# Antibody mutations against archaeal ribosomal protein eS6

The target is eS6, a protein of the small ribosomal subunit of Archaea. The binder, an antibody Fv, meets a site built from loops and neighboring helices and strands.

Target sequence: MEIKLVISDPSSGKAHQFELKDEKARIFLGKKIGDTVDLTPIGFPGYKVKITGGSDKDGFPMRKDVQGTGRRRILLSSGPGYRPREKGIRKRKTVRGNTISEEIVQVNVKVIESGEKSLEELRGG

Starting Fv: VH: QVQLQQSGPRLVRPSQTLSLTCAISGDSISNSSVLWSWIRQSPSRGLEWLGRTYGYKPRYNDYAVSVKSRITVNPDTSRNQFTLQLNSVTPEDTALYYCARIEVSLFSPPKEYWGQGTLVTVSS VL: QSALTQPASVSGSPGQSITISCTGTSSDIRGFFFVSWYQQHPDKAPKVLLYDVSNRPSGVSSRFSGSKSGNTASLTISGLQAEDQADYHCSSLDSNGKLVFGGGTKLTVL

HC and LC mark the antibody's heavy and light chains, and numbering is sequential along each chain. All structures and binding effects described here are inferred by computation, not measured.

## HC L35Q

HC Leu35, in CDR-H1, rests against target Thr40. What happens when glutamine replaces it?

Prediction: The design is a poorer predicted binder than the starting Fv, and no reliable binding mode emerges. A polar amide may be ill suited to covering the threonine's methyl group.

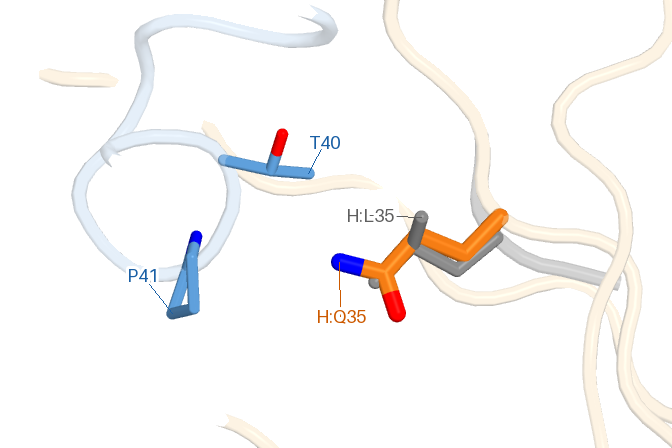
HC L35Q beside target Thr40 and Pro41, with the old side chain gray, the new one orange and target residues blue. Here and below, any dashes link polar atoms that lie close in one sampled model; only those that persist from model to model count as bonds in the text.

## LC V35W

LC Val35, in CDR-L1, has no consistent contact with the target. How does tryptophan fare here?

Prediction: The calculation disfavors it and gives no dependable pose. Target contacts do not explain this, though the large indole might distort the loop.

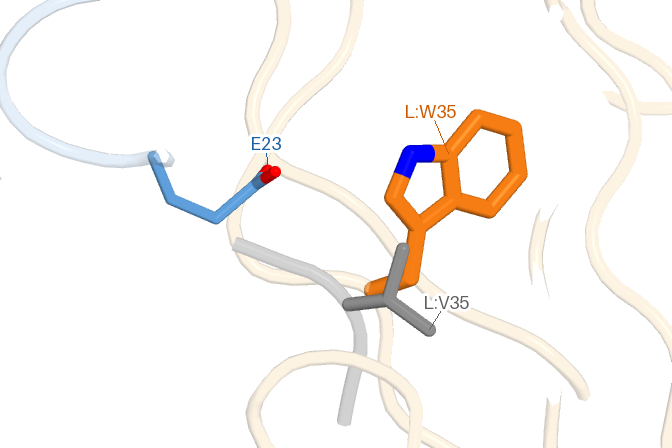
LC V35W, shown with target Glu23.

## LC D52Y

LC Asp52, in CDR-L2, lies near another negative charge, target Glu23. What follows from a mutation to tyrosine?

Prediction: Predicted affinity decreases sharply, and the antibody's placement becomes uncertain. Any relief of repulsion seems to be outweighed, perhaps because the loop needs a short polar residue.

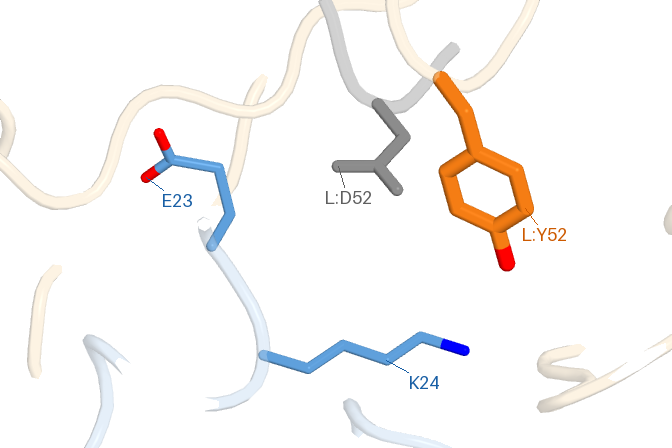
LC D52Y with target Glu23 and Lys24.

## HC R59F and LC R30L

HC Arg59, in CDR-H2, has no regular target partner, while LC Arg30, in CDR-L1, lies against target Gly30. What if both become hydrophobic?

Prediction: The modelled interface deteriorates, leaving no trustworthy arrangement. Losing charged, well-solvated side chains may be costly, but the two effects cannot be separated.

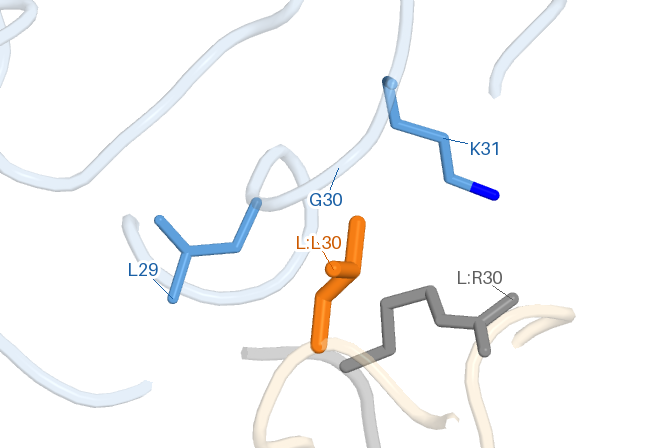
LC R30L, overlaid on the parent's pose, with target Leu29, Gly30 and Lys31.

## HC Y54N

HC Tyr54, in CDR-H2, covers target Pro45 and Gly46 and hydrogen-bonds to the proline's backbone. How does asparagine compare?

Prediction: This design is strongly disfavored by the calculation and has no well-defined pose. Asparagine can form hydrogen bonds, but probably offers too little nonpolar surface to the proline.

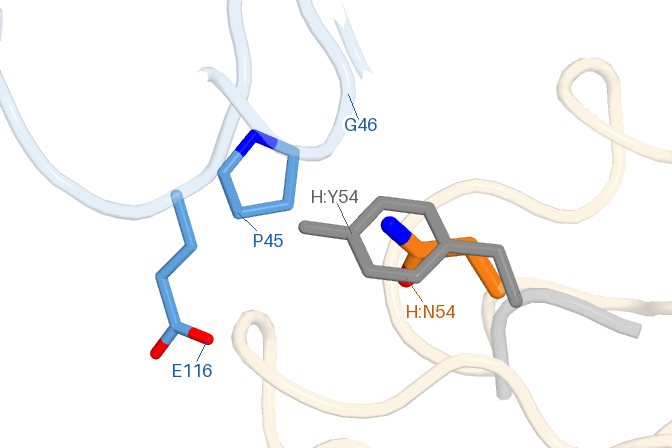
HC Y54N with target Pro45, Gly46 and Glu116.

## HC L106E

HC Leu106, in CDR-H3, nestles among target Phe18, Gly43, Phe44 and Leu122, and makes a backbone hydrogen bond to target Lys24. What does glutamate do here?

Prediction: The design is a far poorer predicted binder and cannot be placed with confidence. The likely cause is the cost of burying a carboxylate in a hydrophobic pocket.

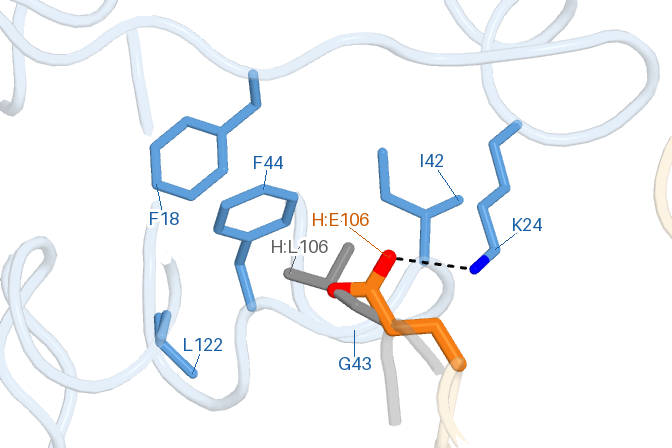
HC L106E with target Phe18, Gly43, Phe44 and Leu122.

## HC L35V

The parent sequence is still the starting Fv, with HC Leu35 against target Thr40. What is the effect of valine?

Prediction: Predicted affinity is essentially unchanged, so leucine stays. Valine only grazes Thr40, while HC Tyr54 gains packing and a hydrogen bond there, possibly compensating. Taken with glutamine, this suggests that nonpolar character matters more than length.

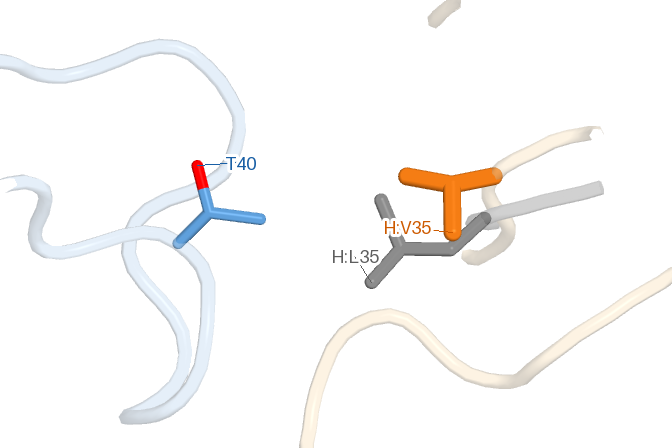
HC L35V beside target Thr40.

## LC L93Y

LC Leu93, in CDR-L3, contacts target Pro41. How does the interface respond to tyrosine?

Prediction: The modelled interface improves, and L93Y enters the parent sequence. Tyrosine meets the same proline, plausibly fitting better because aromatic faces pair well with proline rings.

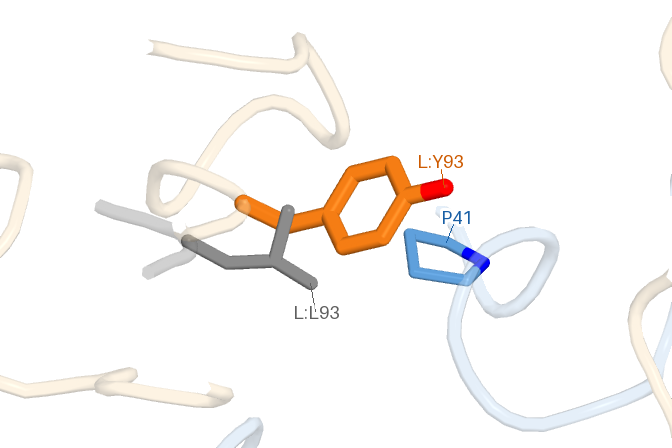
LC L93Y beside target Pro41.

## LC D52L

In the updated parent sequence, LC Asp52 only brushes target Glu23. What if it becomes leucine?

Prediction: Predicted affinity decreases steeply, with no reliable pose, so aspartate is retained. Leucine and tyrosine both add bulk and remove charge. Aspartate may support the local structure, since its slight target contact cannot explain either result.

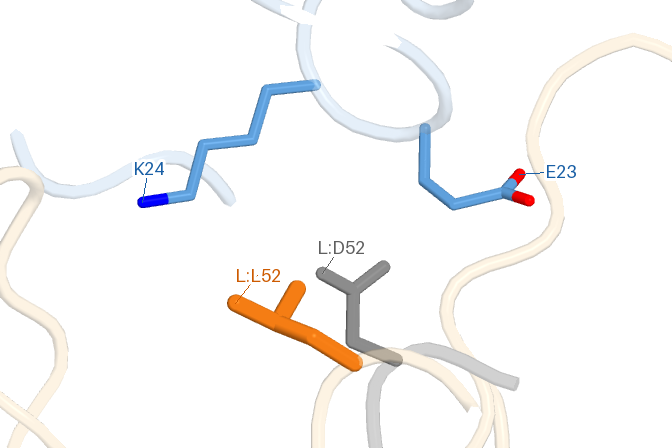
LC D52L with target Glu23 and Lys24.

## LC G97A

LC Gly97, in CDR-L3, makes marginal contact with target Pro41. What does adding a methyl group do?

Prediction: The mutation is favored by the calculation and carried forward. Alanine sits against target Asp38 and Pro41, probably filling a small gap, and may also stiffen the loop.

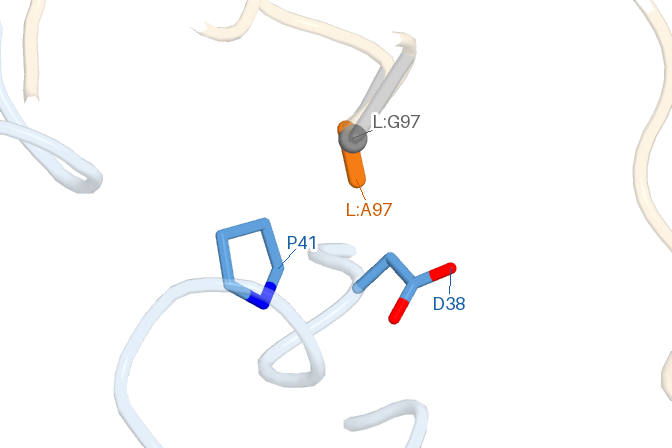
LC G97A with target Asp38 and Pro41.

## HC Y54L

HC Tyr54 now touches target Thr40, Pro45 and Gly46, with a hydrogen bond to Thr40. How does leucine fare in its place?

Prediction: The design is a better predicted binder and becomes the parent sequence. Leucine keeps only the Pro45 contact, and elsewhere LC Asp52 comes near the like charge of target Glu23. These contacts do not explain the gain, but the contrast with asparagine suggests that nonpolar packing matters more here than hydrogen bonding.

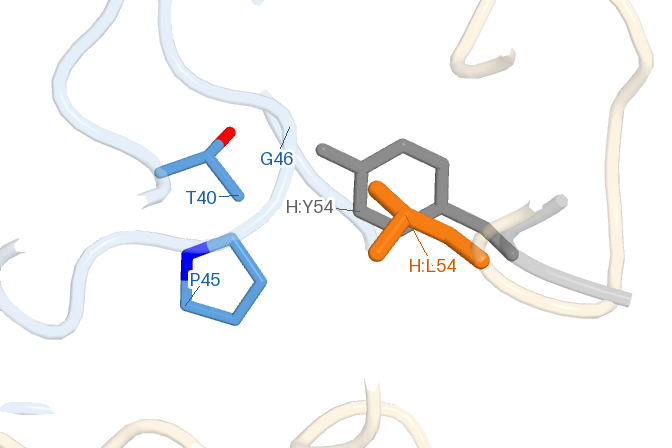
HC Y54L with target Thr40, Pro45 and Gly46.

## HC V104Y

HC Val104, in CDR-H3, fits against target Pro41, Gly43 and Pro45. What happens with tyrosine?

Prediction: The modelled interface deteriorates, and valine stays. Tyrosine retains Pro41 but loses the other two partners, suggesting that its ring is too large to settle into this loop.

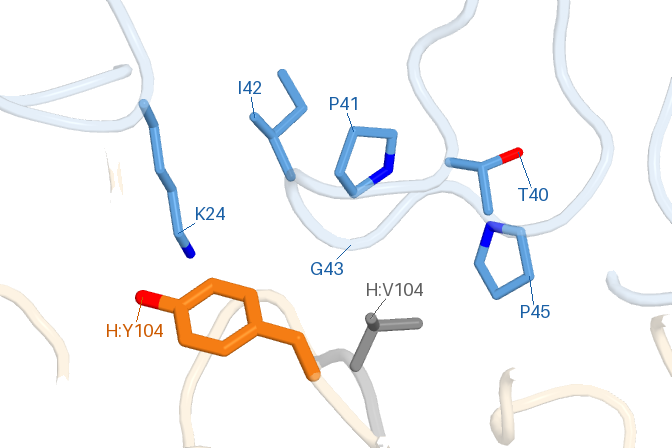
HC V104Y with target Pro41, Gly43 and Pro45.

## HC S32A and LC F34L

HC Ser32, in CDR-H1, touches target Glu116. LC Phe34, in CDR-L1, contacts target Glu23, Lys24, Pro41 and Ile42, with a backbone hydrogen bond to Glu23. What is the combined effect of alanine and leucine?

Prediction: Predicted affinity increases, and both mutations are kept. HC Ala32 reaches target Lys117 as well as Glu116. LC Leu34 keeps Glu23, Pro41 and the hydrogen bond but gives up Lys24 and Ile42, while LC Asp52 is no longer close to Glu23. Added packing or reduced repulsion could contribute, and neither mutation can be credited alone.

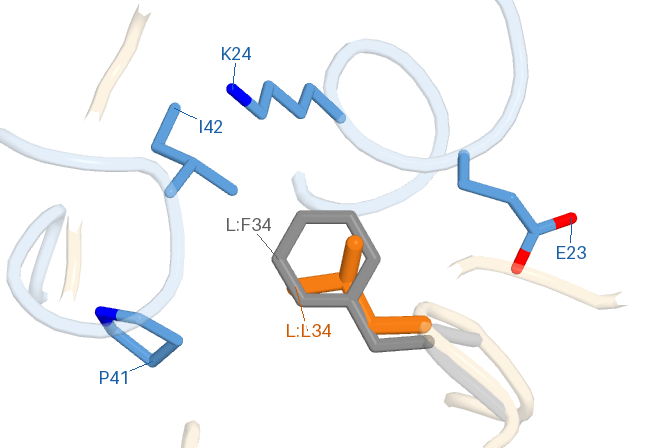
LC F34L with target Glu23, Lys24, Pro41 and Ile42.

## HC Y60D

HC Tyr60, in CDR-H2, lies against target Gly46 and Ser114 and hydrogen-bonds to the serine's backbone. How does aspartate compare?

Prediction: The calculation rates the two about equally, and the parent sequence stands. Aspartate sits near the negative charge of target Glu113. HC Leu54 loses its contact with target Pro45, but HC Tyr56 gains a hydrogen bond to that proline's backbone, which may offset the losses.

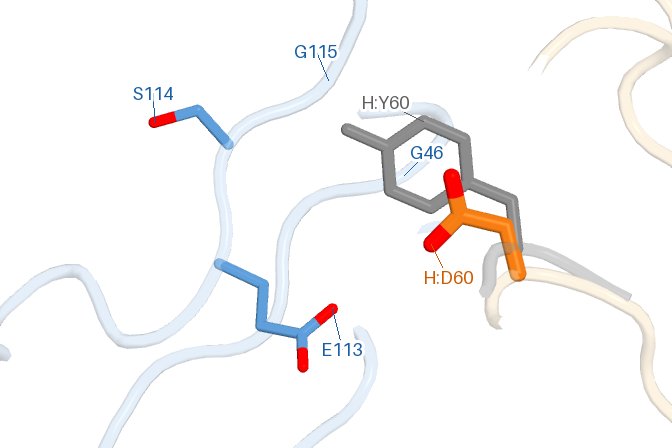
HC Y60D with target Gly46, Glu113 and Ser114.

## The Fv with HC S32A, Y54L and LC F34L, L93Y, G97A

The best design overall carries these five mutations. It is a far better predicted binder than the start, with a confidently modelled interface.

Final Fv: VH: QVQLQQSGPRLVRPSQTLSLTCAISGDSISNASVLWSWIRQSPSRGLEWLGRTLGYKPRYNDYAVSVKSRITVNPDTSRNQFTLQLNSVTPEDTALYYCARIEVSLFSPPKEYWGQGTLVTVSS VL: QSALTQPASVSGSPGQSITISCTGTSSDIRGFFLVSWYQQHPDKAPKVLLYDVSNRPSGVSSRFSGSKSGNTASLTISGLQAEDQADYHCSSYDSNAKLVFGGGTKLTVL

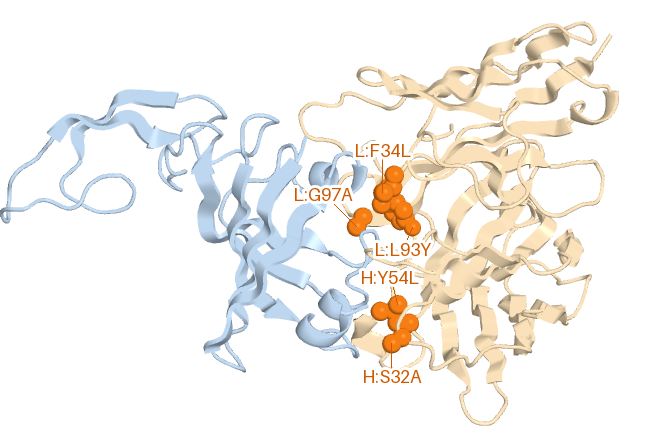
The final complex, with the target pale blue, the antibody pale orange and the mutated side chains as orange spheres.

## What this target wants from a binder

The predictions favor well-fitted nonpolar contact along the target loop from Thr40 to Pro45: leucine or valine at HC 35, leucine at HC 54, compact valine at HC 104, an aromatic ring at LC 93 and alanine at LC 97. HC Leu106 occupies the neighboring hydrophobic pocket. HC Ala32 and LC Leu34 are supported only as a pair.

Around this core, the model pairs HC Arg52, HC Arg59 and LC Lys68 with target Asp38, Glu113 and Glu23, respectively, although no design tests these salt bridges individually. HC 60 tolerates either tyrosine or aspartate.

The predictions argue against polar amides at HC 35 and HC 54, negative charge at HC 106, large rings at HC 104 and LC 35, and making HC Arg59 and LC Arg30 hydrophobic together. They also favor keeping LC Asp52 over a larger uncharged residue, despite the acidic target residue nearby.